The starting design is a 74-residue minibinder that lays one of its strands along a strand of the target and rests its first helix on the neighbouring sheet. The target is TcmP, the three-Cys-motif partner protein from Burkholderiaceae, or possibly one domain of it. Every structure and effect described here is computed, and none is measured.

Target: MASTTKIVYDPADGLPVMEVGRWVTEEKHRIIKRYIDASWATRRKYKFQRTYVDLFAGTGRVKIKHTPVFADGGPLAAWNMAQQRPGTFSDFFIADAEPKFLEACDARLRKLGVPVHSKVGRADHTY

Starting binder: SKKEAVLATKEFLKEILKKAKDKEERKKVEKRIYRALEKVLKNPKKKDSDSLKILQVKIKDKDGKPINIFIVIN

Predicted starting complex, target first:
Amino acid sequence: MASTTKIVYDPADGLPVMEVGRWVTEEKHRIIKRYIDASWATRRKYKFQRTYVDLFAGTGRVKIKHTPVFADGGPLAAWNMAQQRPGTFSDFFIADAEPKFLEACDARLRKLGVPVHSKVGRADHTY
Amino acid sequence: SKKEAVLATKEFLKEILKKAKDKEERKKVEKRIYRALEKVLKNPKKKDSDSLKILQVKIKDKDGKPINIFIVIN
Repeated sequence: MASTTKIVYDPADGLPVMEVGRWVTEEKHRIIKRYIDASWATRRKYKFQRTYVDLFAGTGRVKIKHTPVFADGGPLAAWNMAQQRPGTFSDFFIADAEPKFLEACDARLRKLGVPVHSKVGRADHTY
Repeated sequence: SKKEAVLATKEFLKEILKKAKDKEERKKVEKRIYRALEKVLKNPKKKDSDSLKILQVKIKDKDGKPINIFIVIN
């Protein structure tokens, strides 16, 4: 089980990041990017609306544990990859149980001009 | 925490699926997403790469226009 995680900030924008193992960027984010890139021709057929939904969005940027390396998280990686082809996403819906992380992801996406809607995903700990 | 994500997903889906043509379209999408979430929750594999699910869902809005929804469960 993972121990406590200290909140780290990306010096580039001053917003929180999640610290992740190297495998997250080398495996999960790479798979997401490959899927998005491979699906552009199908995605462009939906000229009216192409929505990206991420139910565990995180902070939008991550720091790789035990290194000084920062990288795009899933939602930002997805947006940046989709932008390289016709048929990019028309809007984003993101959720996360941690409000601070979600706020950071939302802010990062909005700075890129992404039409984003966010909602805190924790059922009852935020009352 | 994954059960908490399922509850939040229900709220999230209500907003996303407001544009769906009718209740039948909404239920089809919800059923697919809940099945995917259920598989993730019932199969607590330790490999993180196996916990990633990507769904592509296709629905029609009230004008009959197609909407493509790309869903990441991480």

Binder N68, F70 and V72, in the second strand, form backbone hydrogen bonds with target Q49, T51, V53 and L55. Binder L52, I54 and F70 cover a greasy helical surface made of target I31, I32, Y35 and I36. On the first helix, binder F12 and I16 lie against target F93. Each step makes one or more swaps in the template, the best design so far, and is compared with it.

## Step 1: Position 74

My prediction is that N to H at position 74 leaves binding about the same. This last binder residue gives up a hydrogen bond to target K28 and gains bonds to target D54 and the backbone of F56. The exchange appears roughly even, and the template stays.

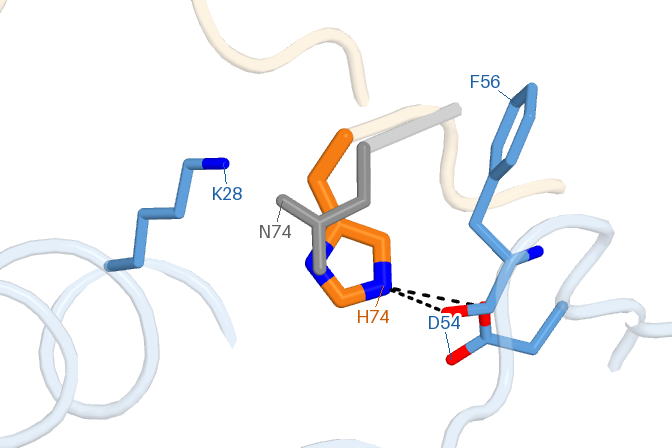
N to H at position 74 near target K28, D54 and F56, with the old side chain gray, the new one orange and target residues blue. Dashes in these pictures mark polar contacts in a single prediction; the description keeps to bonds found in a majority of the models.

## Step 2: Position 5

Consider A to L at position 5, which is predicted to leave binding much as it is. On the first helix, alanine only grazes target F56, while the longer leucine settles against it. Binder K19 loses its hydrogen bond to target Q49, perhaps cancelling the gain. The swap is not kept.

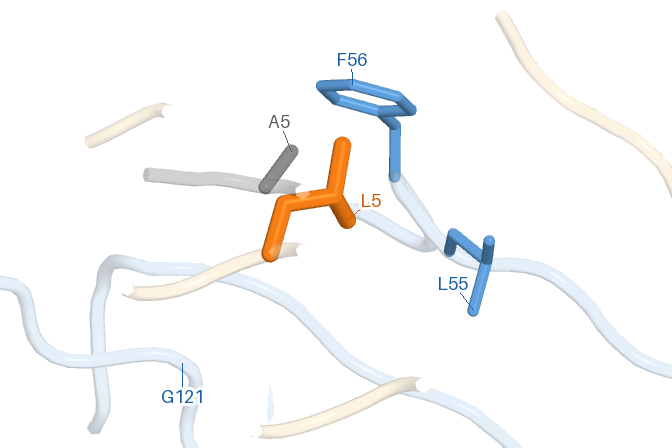
A to L at position 5, with target L55, F56 and G121.

## Step 3: Position 12

The expected effect of F to Y at position 12 is that binding gets much stronger. Phenylalanine touches target L55, F93, I94, A95 and K119. Tyrosine keeps the F93 contact, leaves the others and uses its hydroxyl to hydrogen-bond to target D91.

The first helix seems to reseat as well: binder S1 gains a backbone bond with target A97, and binder K2 and A5 meet target F56 and D96, respectively. A well-placed polar anchor may be worth more than the greasy contacts it costs. This design becomes the template.

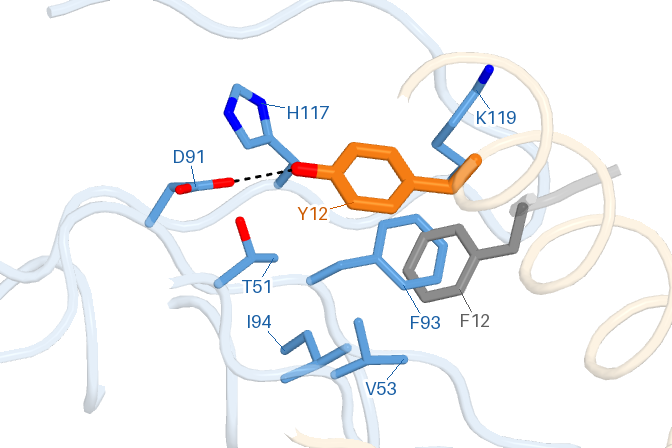
F to Y at position 12, with target D91, F93, H117 and K119.

## Step 4: Position 74

I expect that N to K at position 74 makes little difference to binding. Lysine forms a salt bridge with target D54 and bonds to the backbone of target F56, but gives up asparagine's bond to target K28. As with histidine, one polar partner replaces another for no clear profit. The template stays.

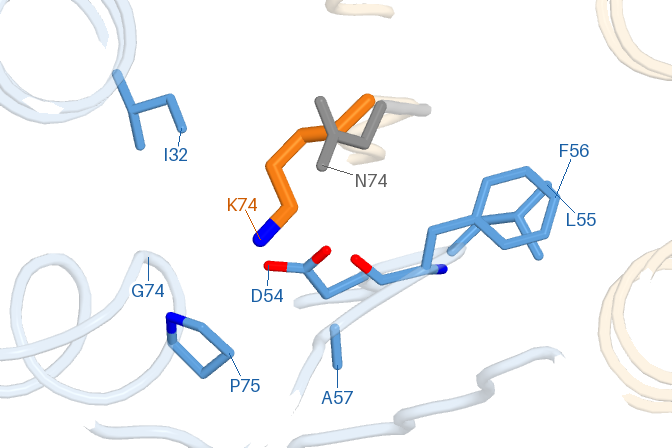
N to K at position 74, with target D54, L55 and F56.

## Step 5: Positions 8, 40 and 72

Take A to G at position 8, V to S at position 40 and V to P at position 72, which together are predicted to worsen binding greatly. The complex can no longer be modelled with confidence.

In the template, binder A8 touches target K119, binder V40 touches target F56, and binder V72 pairs with the backbone of target V53 and L55. Proline lacks the amide hydrogen needed for full pairing, glycine loosens helices, and serine removes greasy surface. Any of these could contribute, and all are dropped.

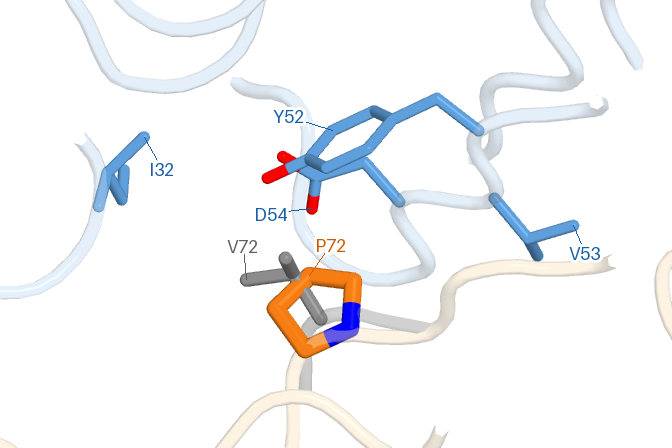
V to P at position 72, with target I32, Y52, V53 and D54.

## Step 6: Position 8

The likely effect of A to I at position 8 is much weaker predicted binding. Isoleucine adds target A95 and G121 to alanine's contact with K119. However, the bonds from binder Y12 to target D91 and from binder S1 to target A97 both disappear. The branched side chain probably pushes the helix out of its seat, so extra contact comes at a high price. Alanine stays.

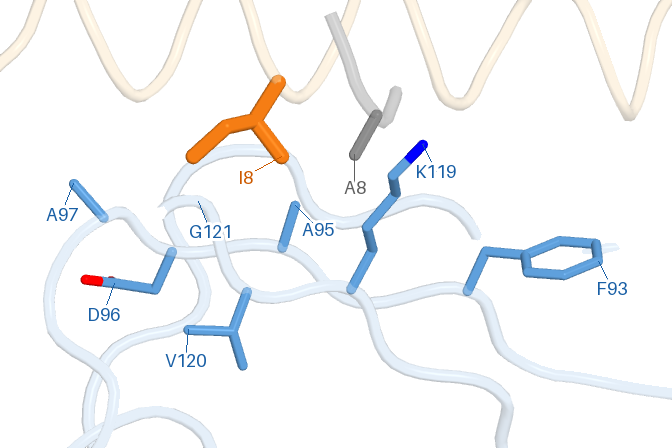
A to I at position 8, with target A95, K119 and G121.

## Step 7: Position 61

My prediction is that D to N at position 61 has no clear effect on binding. Either residue, in the binder's first strand, only brushes target F48. A charge on the fringe of the interface appears to matter little, and the template is unchanged.

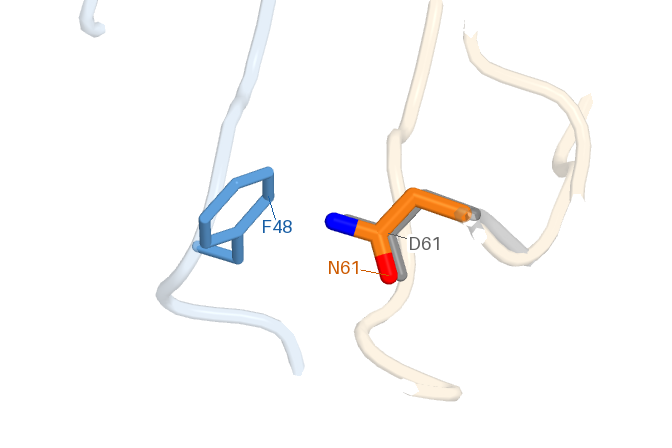
D to N at position 61, with target F48.

## Step 8: Position 5

Consider A to G at position 5, which is expected to weaken binding sharply. Alanine's methyl group rests on target D96, whereas glycine hardly reaches the surface. The bonds from binder S1 to target A97 and binder Y12 to target D91 are lost again. Since leucine was tolerated in the starting design, this position may simply need a side chain that supports the helix and meets the target. The swap is discarded.

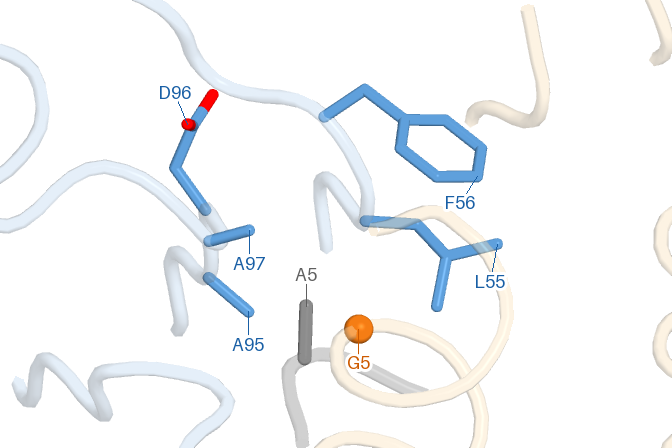
A to G at position 5, with target L55, A95 and D96.

## Step 9: Position 70

The predicted effect of F to P at position 70 is that binding gets far weaker. In the middle of the pairing strand, proline still reaches target Y35 and F89 but loses I36, Y52 and the backbone bond with T51. Its nitrogen cannot donate a hydrogen bond, so broken strand pairing is the most plausible cause. The template stays.

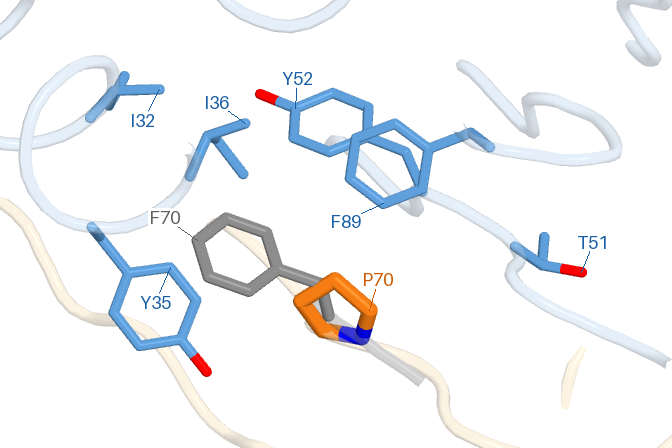
F to P at position 70, with target Y35, I36, T51, Y52 and F89.

## Step 10: Positions 1, 47 and 54

I expect that S to L at position 1, K to M at position 47 and I to F at position 54 together weaken binding greatly. Binder L1 touches target A97 without serine's backbone bond, and position 47 has no lasting target contact either way. Binder F54 adds target I31 to its neighbours I32 and Y35, while binder N74 loses its backbone bond with target L55.

The lost bonds at the helix tip and strand end may outweigh the added greasy contact, but no single swap can be blamed. None is kept.

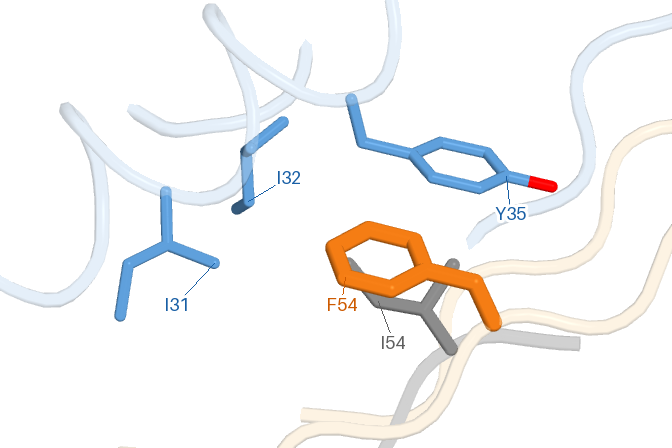
I to F at position 54, with target I31, I32 and Y35.

## Step 11: Positions 8, 68 and 69

Take A to E at position 8, N to H at position 68 and I to T at position 69, which together are predicted to make binding much worse. Binder E8 finds a salt bridge with target R122, but the whole binder shifts. The backbone bonds with target Q49 and T51 pass from binder position 68 to 69, suggesting that the strand slips out of register. Binder S1 and A5 also lose their holds on target A97 and D96. The responsible swap is unclear, and the template stays.

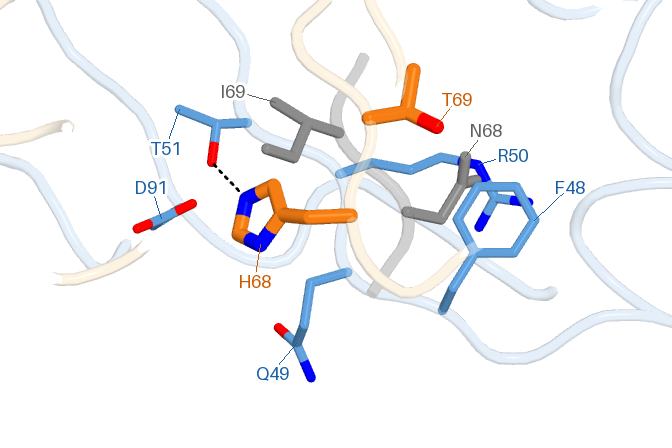
N to H at position 68 and I to T at position 69, with target F48, Q49 and T51 and the old binder laid onto the new pose.

## Step 12: Positions 68, 70 and 74

The expected effect of N to T at position 68, F to I at position 70 and N to H at position 74 is that binding gets stronger. Binder T68 keeps its backbone pairing and adds contacts with target R43, Y46 and R50. Binder I70 loses target Y52 but still covers Y35, I36 and F89. Binder H74 bonds to target D54 and leans on F56.

Threonine and isoleucine branch close to the backbone and favor strands, which may steady the pairing. Histidine alone made no clear difference in the starting design, but the credit here cannot be divided. All three enter the template.

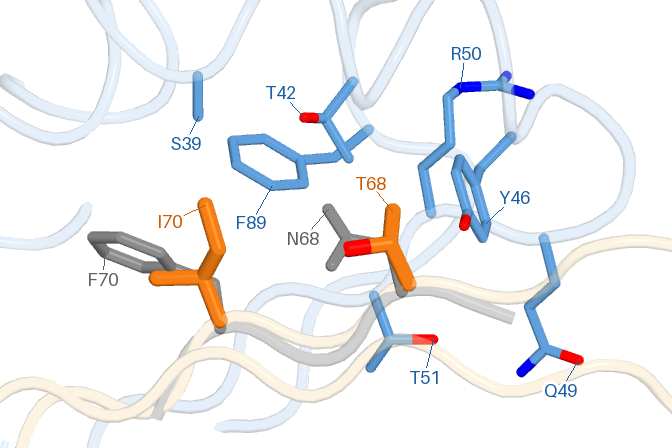
F to I at position 70 and N to T at position 68, with target Y46, R50, T51 and F89.

## Step 13: Position 72

My prediction is that V to I at position 72 leaves binding essentially unchanged. Isoleucine preserves the backbone pairing and the contacts with target I32 and Y52, and also reaches target D54. Binder I54 meanwhile loses touch with target I32. Either branched side chain seems to suit this site, and valine stays.

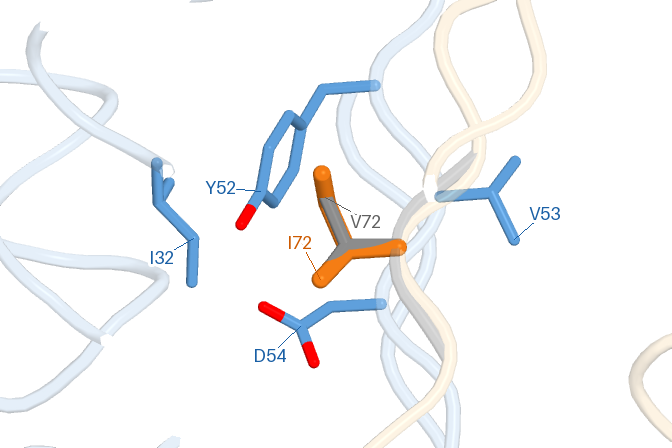
V to I at position 72, with target I32, Y52, V53 and D54.

## Step 14: Positions 9, 16 and 70

Consider T to V at position 9, I to Q at position 16 and I to Y at position 70, which together are predicted to leave binding about level. Binder V9 fits more closely against target V53, L55 and F93. Binder Q16 trades contact with target T51 for a bond to Q49. Binder Y70 keeps the strand paired and bonds to target S39, but leaves I36. Gains and losses may be cancelling, and none of the swaps is carried forward.

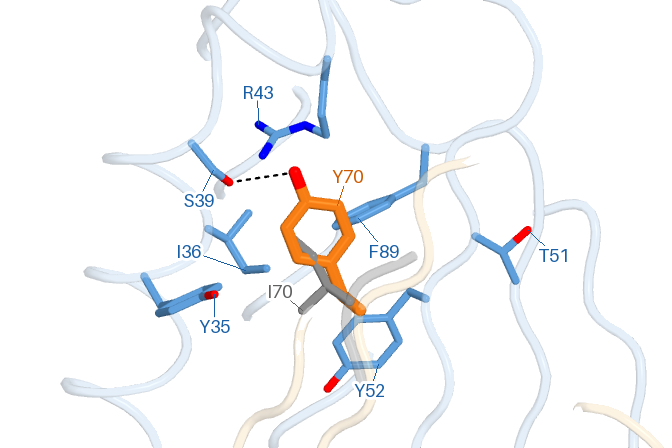
I to Y at position 70, with target Y35, I36, S39, R43 and F89.

## Step 15: Positions 1, 12 and 54

The likely effect of S to D at position 1, Y to V at position 12 and I to L at position 54 is far weaker predicted binding. Binder V12 still touches target F93 but loses H117 and has no hydroxyl for D91. Binder D1 loses the backbone bond with target A97, while binder L54 keeps isoleucine's partners. Step 3 makes the missing tyrosine a strong suspect, though it is not isolated here. The template stays.

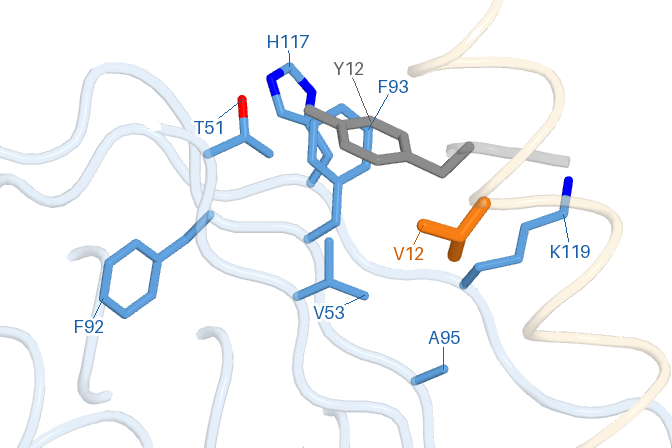
Y to V at position 12, with target F93, H117 and K119.

## Step 16: Positions 48, 70 and 74

I expect that D to G at position 48, I to F at position 70 and H to N at position 74 together weaken binding. Glycine removes a salt bridge from the binder's loop to target K65. Binder F70 leaves target I36 for S39 and R43, and binder N74 lacks histidine's bonds to target D54 and the L55 backbone. Any of these losses could matter, and the swaps are dropped.

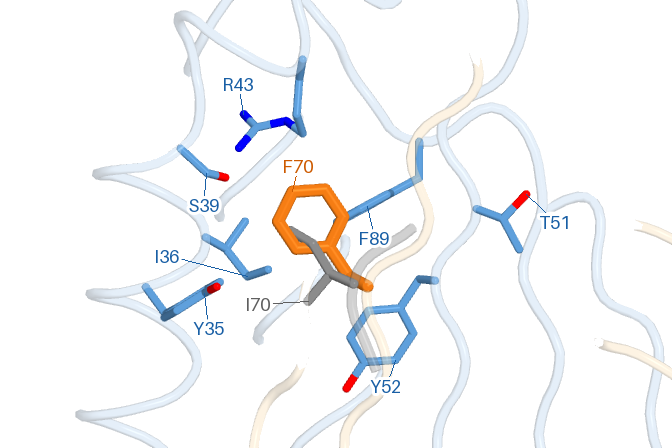
I to F at position 70, with target Y35, I36, S39, R43 and F89.

## Step 17: Positions 4, 59 and 67

Take E to D at position 4, I to F at position 59 and I to V at position 67, which together are predicted to leave binding much the same. Binder positions 4 and 59 lose only glancing contacts with target G121 and Y46. Binder V67 lets go of target F48 but keeps Q49. These contacts appear peripheral, and the template is unchanged.

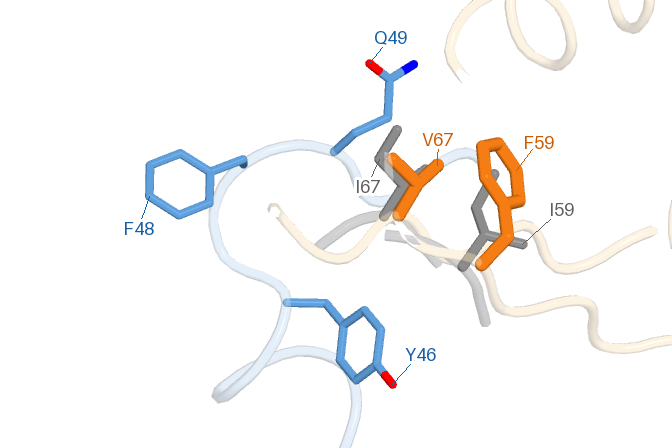
I to V at position 67 and I to F at position 59, with target Y46, F48 and Q49.

## Step 18: Position 48

The predicted effect of D to I at position 48 is that binding gets weaker. Isoleucine rests against target K28 but cannot replace aspartate's salt bridge with target K65. Together with step 16, this suggests that the loop benefits from a negative charge beside these lysines. Aspartate stays.

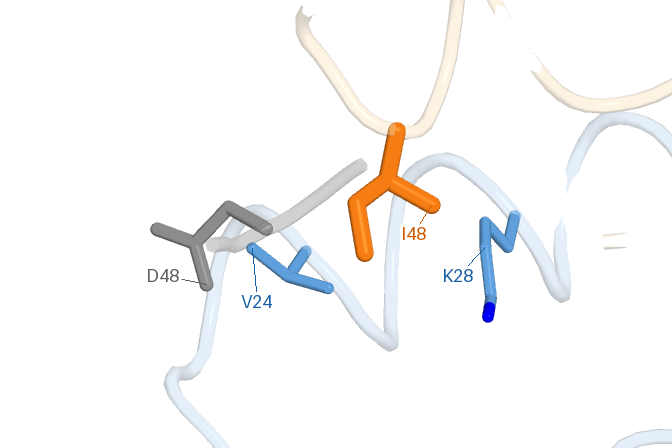
D to I at position 48, with target V24 and K28 and the old binder laid onto the new pose.

## What the target wants

The best design comes from step 12 and carries Y12, T68, I70 and H74. Its interface is modelled confidently, and it is predicted to bind far better than the starting design.

Final binder: SKKEAVLATKEYLKEILKKAKDKEERKKVEKRIYRALEKVLKNPKKKDSDSLKILQVKIKDKDGKPITIIIVIH

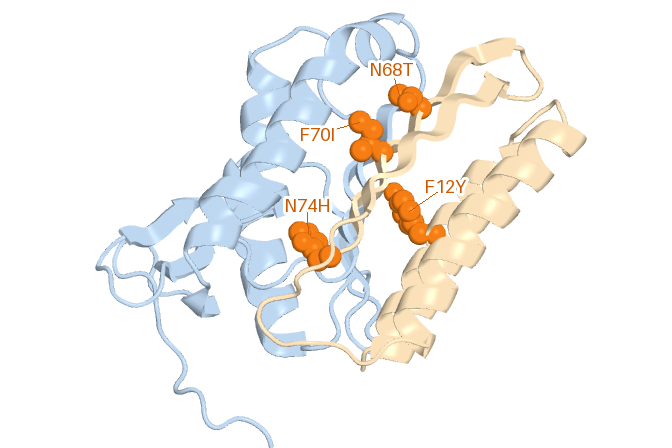
The final complex, with the target pale blue, the binder pale orange and side chains that differ from the start as orange spheres.

The predictions favor a binder strand paired in register with target Q49 through L55. Branched residues suit it: threonine at 68, isoleucine at 70, and valine or isoleucine at 72, although the first two were only tried alongside other swaps. Binder position 74 accepts several polar side chains. Greasy residues at binder positions 52 and 54 cover the target helix around I32.

On the first helix, the clearest preference is tyrosine at 12, lying on target F93 and bonding to D91. Alanines at 5 and 8 go with a helix seated closely enough for binder S1 to reach target A97. In the loop, the predictions favor aspartate at 48, facing target K65.

They argue against proline in the pairing strand, glycine at 5, bulk at 8 and loss of the charge at 48. A new contact is unlikely to pay if it costs the strand pairing or the helix's anchoring hydrogen bonds.